The surface that the binder covered consisted mainly of loops, bordered by short stretches of strand and the edge of a helix. It belonged to a putative Se/S carrier protein-like domain-containing protein from Bacillota, and the binder was a nanobody, numbered here sequentially along its chain. Nothing was measured: all structures and all effects on binding were computed.

Target sequence: MTKRMDRTKQPQLIITFPTTTAAMAMEAACGAEWGRLIPIPREISGSCGLAWCAEPQWEDALLRVMEKNNIQYQEKRILLLY

Starting nanobody sequence: DVQLVESGGGLVHPGGSLRLSCAASGRIDNSYMVGWFRQAPGKDREFVAAILWSNGKTYYADSVQGRFTISRDNDKNSVYLQMNSLKPEDTAVYYCAAKRLRRSGGPPSRFAYWGRGTQVTVSS

Computed backbone of the complex, before any changes:
Amino acid sequence: MTKRMDRTKQPQLIITFPTTTAAMAMEAACGAEWGRLIPIPREISGSCGLAWCAEPQWEDALLRVMEKNNIQYQEKRILLLY
Amino acid sequence: DVQLVESGGGLVHPGGSLRLSCAASGRIDNSYMVGWFRQAPGKDREFVAAILWSNGKTYYADSVQGRFTISRDNDKNSVYLQMNSLKPEDTAVYYCAAKRLRRSGGPPSRFAYWGRGTQVTVSS
Repeated sequence: MTKRMDRTKQPQLIITFPTTTAAMAMEAACGAEWGRLIPIPREISGSCGLAWCAEPQWEDALLRVMEKNNIQYQEKRILLLY
Repeated sequence: DVQLVESGGGLVHPGGSLRLSCAASGRIDNSYMVGWFRQAPGKDREFVAAILWSNGKTYYADSVQGRFTISRDNDKNSVYLQMNSLKPEDTAVYYCAAKRLRRSGGPPSRFAYWGRGTQVTVSS
């Protein structure tokens, strides 16, 4: 029996940034890989209105990208999101 | 395709423990996340726990953190949920689910493979 798609929250990696410049640098470094910028979720208070959202398995790769490109992040969290 | 079969549900008193098992019939490989969801009567299905097949990293809903432990057995192609310190609020049908992970941007991949569920009832 084929399972119907359902709207259920699941774990996603959220990285927040101290500035919009840092968020834009993250997008430039990652391009279309390992996630995307989203409006910062309500569950997180933050200085910048943007956050990086990714599948959780990419945490280490994303940290390496940020280190290599001197990108500062504010907080790294797992949130349950749609 | 992956087929998932849950077992281990039952009736237990508050404070008790249960261990759920999920046997997969297809090959699970490093491109998968496998986990547990639950649904209580009249409520939306909610995430409980998940494990990355590649490295064993685990994720938990806040409501179960510290009480539940997800694990895997590669040889048996199986995933387990050890549930300790059970509360009446944990009463639900528990579903094993799996998804194939993606690399690209865009929306996250969805859990596409689901078992039929196993009932867990925590009651005095």

At the outset, framework residues Phe37 and Phe47 rested on target Thr8 and on target Pro11 and Leu80, respectively. CDR1 and CDR2 lay around target Pro56 and Gln57, while CDR3 ran past target Gln10, Gln12, Ala32 and Glu55. Each round made replacements in the best binder so far, termed the parent, and was judged against it.

Once Lys57Arg/Tyr59Ala/Arg103Phe was introduced in round 1, the nanobody became a far weaker predicted binder. In CDR2, Lys57 had formed a salt bridge with target Glu59, and Tyr59 had covered target Pro11, Pro56 and Ile78. Arg103 in CDR3 had only grazed the target. The variant could not be placed reliably. Removing an aromatic ring from a nonpolar patch was a plausible cause, although the replacements were not separated.

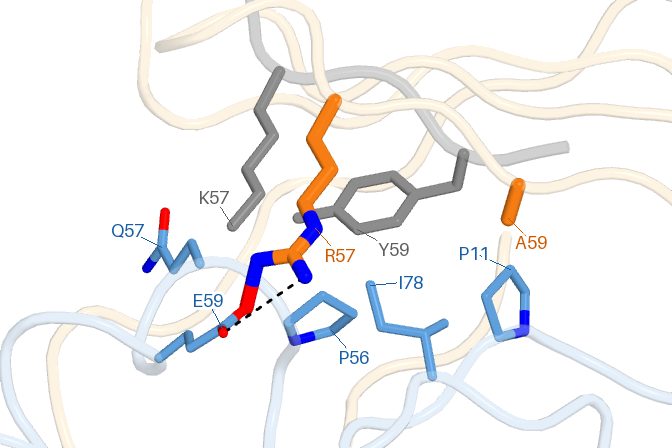
Tyr59Ala and Lys57Arg near target Pro11, Pro56, Glu59 and Ile78, with old side chains in gray, new ones in orange and target residues in blue. Each close-up shows one of several predicted models, with close polar atoms joined by dashes; only those that persist from model to model count as bonds in the text.

Were the binder to take on Leu52Ile/Lys99Ile, round 2 predicted, the result would be a large loss of binding. Leu52 in CDR2 had leaned on target Gln57, and Lys99 in CDR3 had made a hydrogen bond to target Gln10 and a salt bridge with Glu55. No dependable pose emerged. Isoleucine could supply neither polar interaction, which may have mattered more than the change at 52.

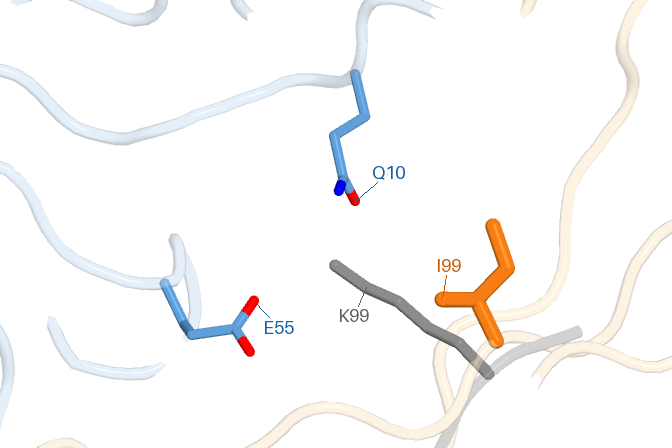
Lys99Ile beside target Gln10 and Glu55, with the variant laid onto the parent's pose.

With Pro108Glu in round 3, the modelled hold on the target loosened. Pro108 in CDR3 had packed against target Gln12, whereas the glutamate found no lasting partner, and neighboring Ser109 lost its backbone hydrogen bond to target Glu55. Giving up nonpolar packing while placing a negative charge near Glu55 probably unsettled this part of the loop.

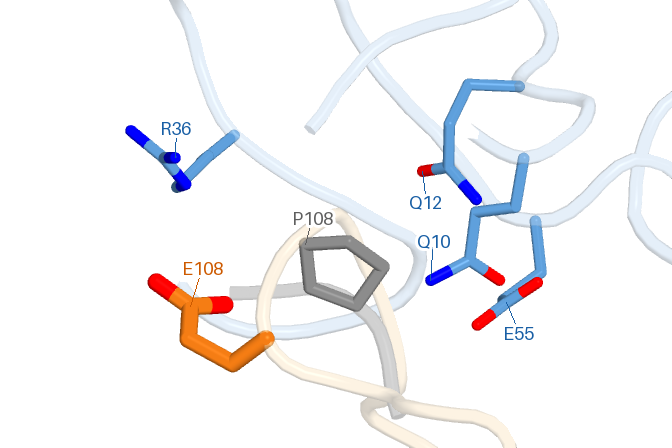
Pro108Glu among target Gln10, Gln12, Arg36 and Glu55.

Round 4 introduced Gly105Ile, and the computed effect was a looser hold. The backbone of Gly105 in CDR3 had been hydrogen-bonded to that of target Ala32. Isoleucine lost this bond and merely brushed target Glu33 and Gly35, suggesting that a bulky side chain kept the main chains apart.

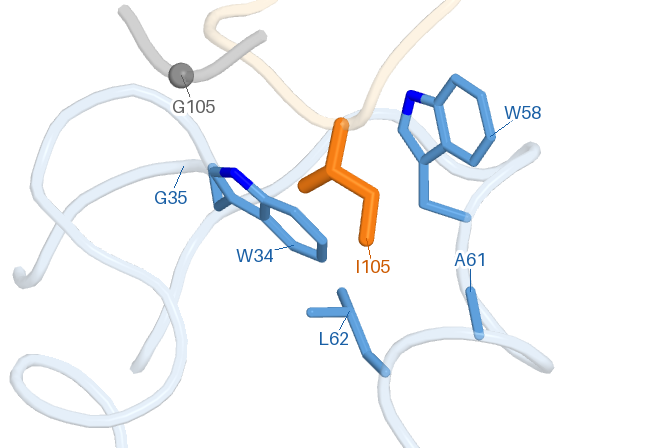
Gly105Ile near target Trp34, Gly35 and Trp58, with the parent laid onto the new pose.

Arg102Met, in round 5, was judged neutral for predicted binding. Arg102 in CDR3 had made a backbone hydrogen bond to target Gln57, while methionine had only glancing contact with target Glu55 and Trp58. Neither that bond nor the positive charge appeared essential, and the starting design remained the parent.

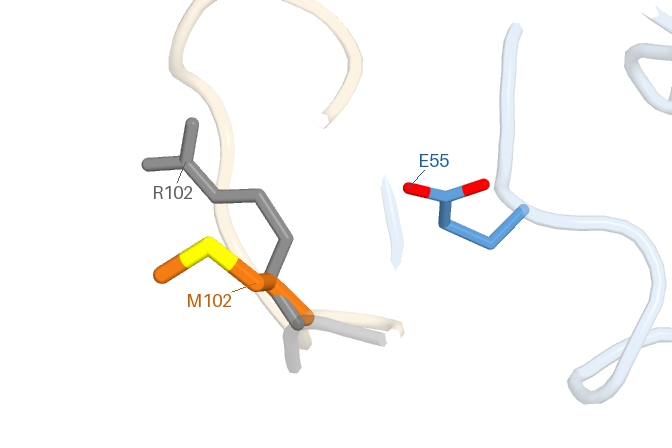
Arg102Met beside target Glu55.

Under Gly105Leu/Gly106Ser/Phe111Thr in round 6, predicted affinity moved sharply downward, and the binder had no well-defined position. In the parent's CDR3, Gly105 had bonded to target Ala32, Gly106 had skimmed Arg36, and Phe111 had lain against Gln10. Bulk at 105 echoed round 4, but loss of the ring at 111 or of flexibility at 106 could also have contributed.

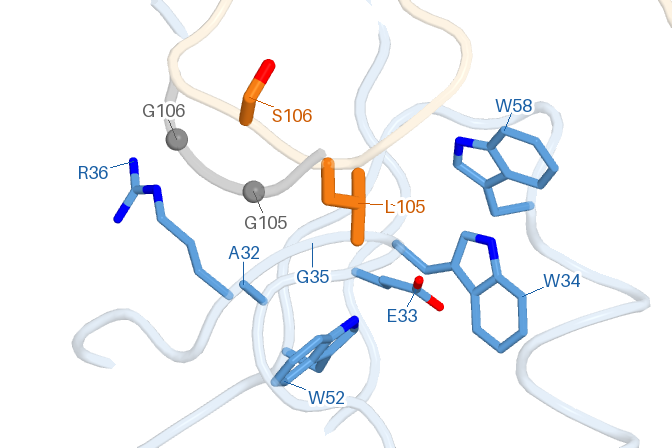
Gly105Leu and Gly106Ser near target Ala32, Trp34, Gly35 and Arg36, with the variant laid onto the parent's pose.

Once Tyr59Val/Arg102Tyr/Arg110Tyr was introduced in round 7, modelled binding became much weaker, with no trustworthy pose. Arg102 had bonded through its backbone to target Gln57, and Arg110 in CDR3 had only just reached target Gln10 and Tyr82. Valine, though hydrophobic, was probably too short to span target Pro11, Pro56 and Ile78 as Tyr59 had. This agreed with round 1 without isolating the position.

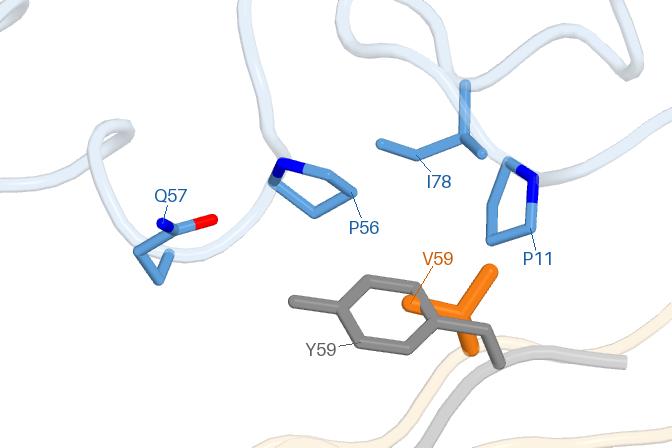
Tyr59Val facing target Pro11, Pro56, Gln57 and Ile78.

Adopting Arg102Tyr/Pro108Ile/Ser109Asn in round 8 produced essentially no change in predicted binding. Tyr102 gave up the bond to target Gln57 and grazed Trp58. Ile108 packed against target Gln10 as well as Gln12. Asn109 kept the backbone hydrogen bonds to target Gln10 and Glu55, with packing on Glu55 in place of serine's side-chain bond. Binder Met33 and Leu101 also gained contact with target Pro11 and Glu55, respectively. Position 108 thus seemed to accept another nonpolar residue, and Tyr102 became a less likely explanation for round 7. The parent was retained.

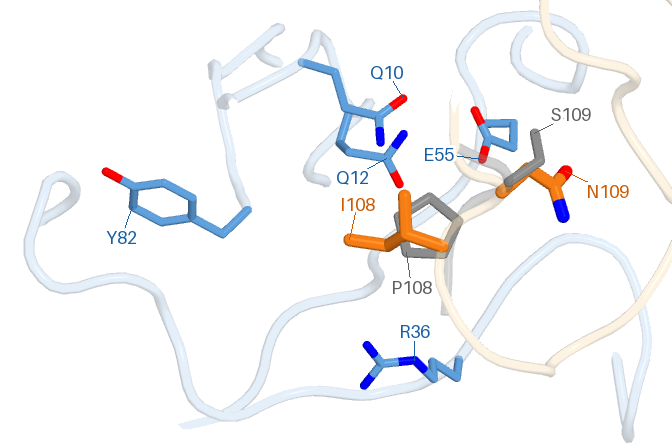
Pro108Ile and Ser109Asn near target Gln10, Gln12, Arg36 and Glu55.

With Phe111Ser/Tyr113Pro in round 9, the computed hold loosened greatly, and the complex could not be modelled with confidence. Serine removed the ring that had rested on target Gln10. Tyr113 had made no persistent target contact, but a proline there may have distorted the base of CDR3, so either replacement could have been responsible.

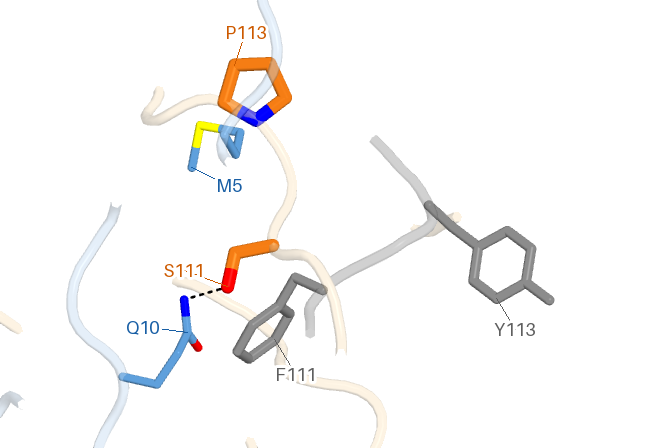
Phe111Ser and Tyr113Pro with target Met5 and Gln10.

Round 10 introduced Leu52Gly/Leu101Pro, and the predicted effect was a tighter hold. Both leucines had packed against target Gln57. Gly52 lost that contact, whereas Pro101 in CDR3 spread across target Glu55, Gln57 and Trp58. The backbone bond of Arg102 shifted from target Gln57 to Glu55, Met33 reached target Gln57, and Lys57 gained a salt bridge with target Asp60. Proline may have stiffened the loop in a shape suited to this surface, although the pair was tested only together. This variant became the parent.

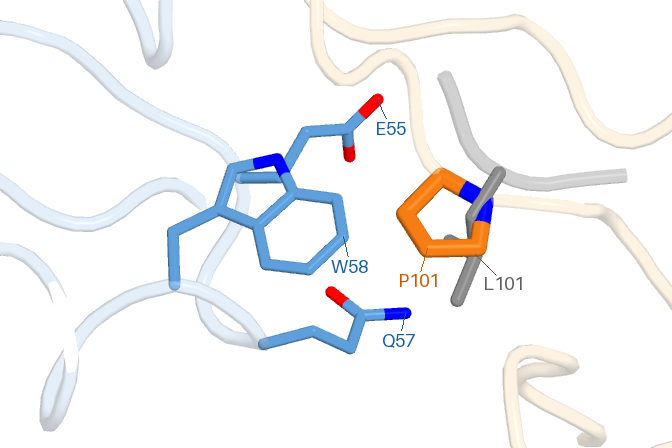
Leu101Pro against target Glu55, Gln57 and Trp58.

Arg110Tyr/Phe111Leu, in round 11, was judged strongly unfavorable for predicted binding. In the new parent, Arg110 had donated a hydrogen bond to the backbone of target Asp6, and Phe111 still lay on target Gln10. No credible pose was obtained. Leucine preserved hydrophobicity but lacked a flat face for the glutamine side chain, and tyrosine may have been unable to reproduce the arginine's bond.

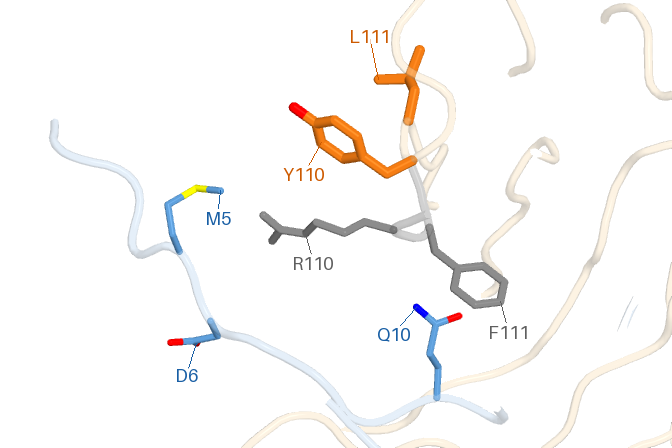
Arg110Tyr and Phe111Leu near target Met5, Asp6 and Gln10, with the variant laid onto the parent's pose.

Under Arg103Asn/Gly105Trp/Pro108Ser in round 12, computed affinity fell steeply. Arg103 had by now formed a salt bridge with target Glu33, a main-chain hydrogen bond with Trp34 and packing against Trp34 and Trp58, whereas asparagine only brushed Ala32 and Glu33. Trp105 traded the bond to target Ala32 for packing on Gly35, Ala54 and Glu55, and Ser108 lost proline's contact with target Gln12 and Glu55. Arg102 also let go of target Glu55, and Tyr59 of Pro11. New hydrogen bonds from binder Arg45 to target Thr8 and from Tyr59 to target Pro56 apparently could not offset the disturbed CDR3.

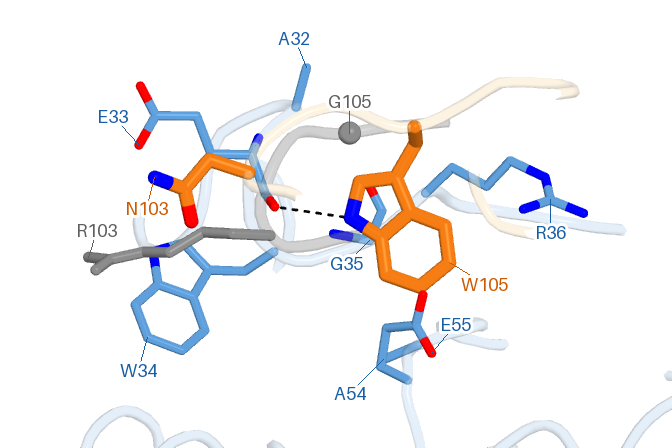
Gly105Trp and Arg103Asn near target Ala32, Glu33, Trp34, Gly35 and Glu55.

Once Arg102Asn/Gly105Ser/Ser109His was introduced in round 13, the nanobody became a tighter predicted binder. Asn102 preserved the parent's backbone bonds to target Glu55 and Trp58 and its packing on Glu55. Ser105 kept the main-chain bond to target Ala32 and added packing there, suggesting room for a small side chain. His109 retained the backbone bonds to target Gln10 and Glu55, though not serine's side-chain bond. Ser104 gained a main-chain bond with target Gly35, and Arg110 now bonded to the backbone of target Thr8. No single replacement could be credited, and all three passed into the new parent.

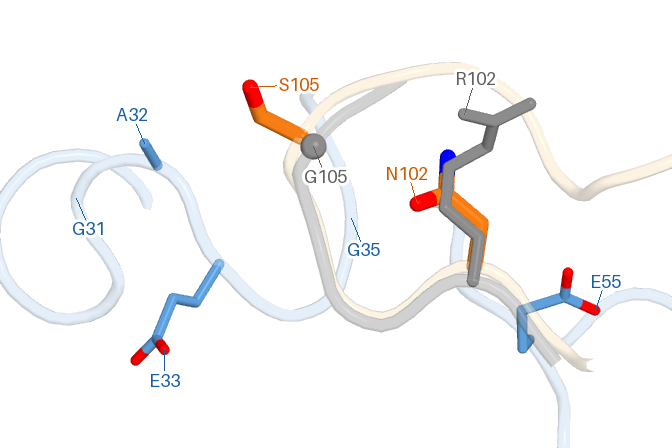
Gly105Ser and Arg102Asn near target Ala32, Glu33, Gly35 and Glu55.

Taking on Arg103Ile in round 14 left modelled binding about the same. Isoleucine lost the salt bridge with target Glu33 and the packing on Trp34, but kept the main-chain bond to Trp34 and the packing on Trp58. Binder Asn30 gained a backbone bond to target Gln57. The charge therefore seemed dispensable while those other contacts survived. The parent kept Arg103.

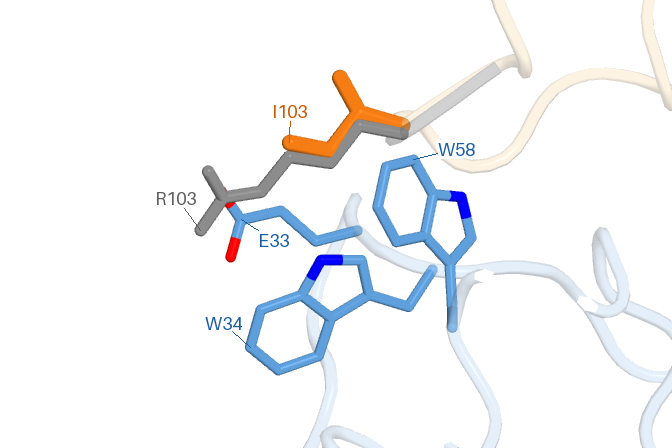
Arg103Ile beside target Glu33, Trp34 and Trp58.

With Ser31Glu/Arg103Ser/Arg110Val in round 15, the predicted hold loosened markedly. Position 31 in CDR1 went from grazing target Gln57 to making a backbone bond with it, and binder Asn55 also bonded to that residue. However, Ser103 only packed on target Glu33, losing the salt bridge and the contacts with Trp34 and Trp58. Val110 lost the bond to target Thr8 and scarcely reached Gln10, and Asn102 detached from target Glu55 and Trp58. The weakened attachment of CDR3 probably outweighed the gains.

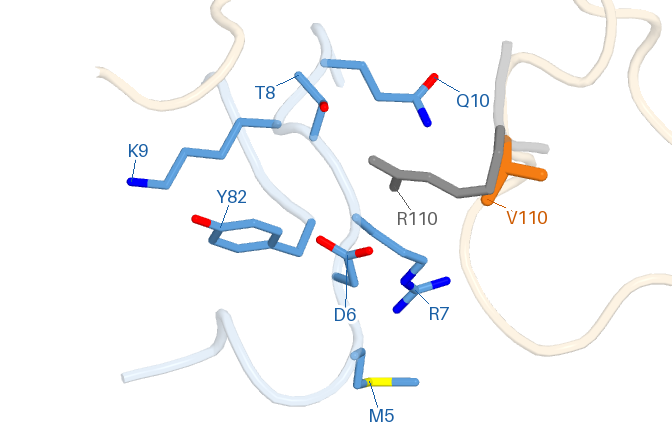
Arg110Val near target Asp6, Thr8, Gln10 and Tyr82.

Round 16 introduced Met33Gly, and the computed effect was a much looser hold. Met33 in CDR1 had packed against target Pro56 and Gln57, and glycine made no stable contact. Tyr59 also lost target Pro11, Lys99 its bond to Gln10, and Pro101 its packing on Glu55. New contacts from binder Ser54, Ser105 and Gly106 to target Gln57, Glu33 and Ala32, respectively, did not compensate. The methionine seemed to fill a central space and brace the surrounding interface.

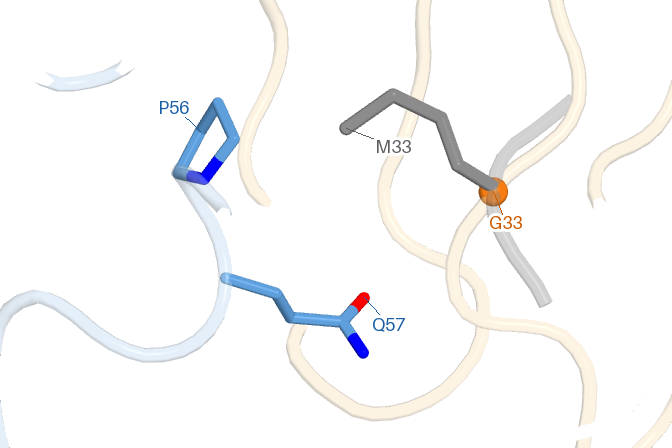
Met33Gly facing target Pro56 and Gln57.

Gly52Leu, in round 17, was judged favorable for predicted binding. Glycine had offered no steady contact, and the restored leucine again packed against target Gln57, although Arg110 lost its bond to target Thr8. The variant became the parent. Because leucine outperformed glycine here, the gain in round 10 most likely came from Pro101.

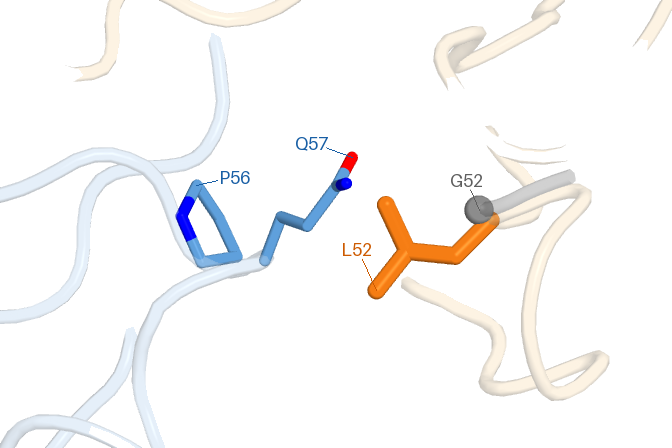
Gly52Leu beside target Pro56 and Gln57.

The round 17 design was the best overall, with a confidently modelled interface and far better predicted binding than the start. It carried Leu101Pro/Arg102Asn/Gly105Ser/Ser109His, all in CDR3.

Final nanobody sequence: DVQLVESGGGLVHPGGSLRLSCAASGRIDNSYMVGWFRQAPGKDREFVAAILWSNGKTYYADSVQGRFTISRDNDKNSVYLQMNSLKPEDTAVYYCAAKRPNRSSGPPHRFAYWGRGTQVTVSS

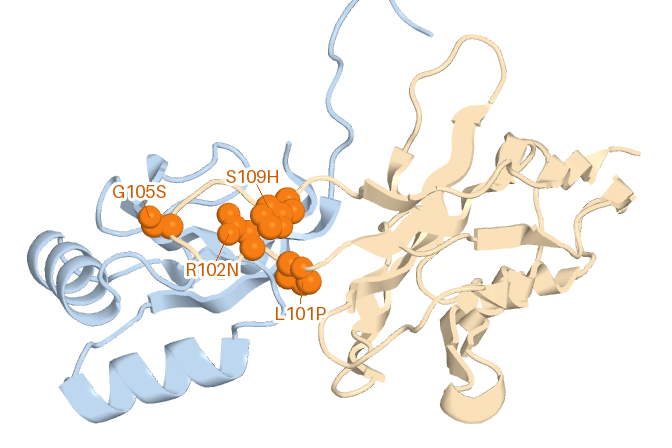
The final complex, with the target in pale blue, the binder in pale orange and side chains that differ from the start as orange spheres.

Taken together, the predictions favored substantial hydrophobic side chains over target Pro56 and Gln57, with Met33 and Leu52 each outperforming glycine. They also favored keeping aromatic Tyr59 over target Pro11, Pro56 and Ile78, aromatic Phe111 on target Gln10, and positive Lys99 at target Gln10 and Glu55, although these were only replaced in combination. Lys57 stayed paired with target Glu59, and the framework contacts of Phe37 and Phe47 persisted untested.

Along CDR3, the predictions favored main-chain hydrogen bonds from positions 102 to 105 and 109 to target Gln10, Ala32, Trp34, Gly35, Glu55 and Trp58. The preferred side chains were proline at 101, a small residue at 105, a nonpolar one at 108, and one at 103 large enough to pack on target Trp58, charged or not. Positions 102 and 109 were more permissive. The changes to avoid were bulk at 105, an acid at 108 and removal of the side chain at 33, and, less certainly, loss of the rings at 59 and 111, the charge at 99 or the arginine at 110.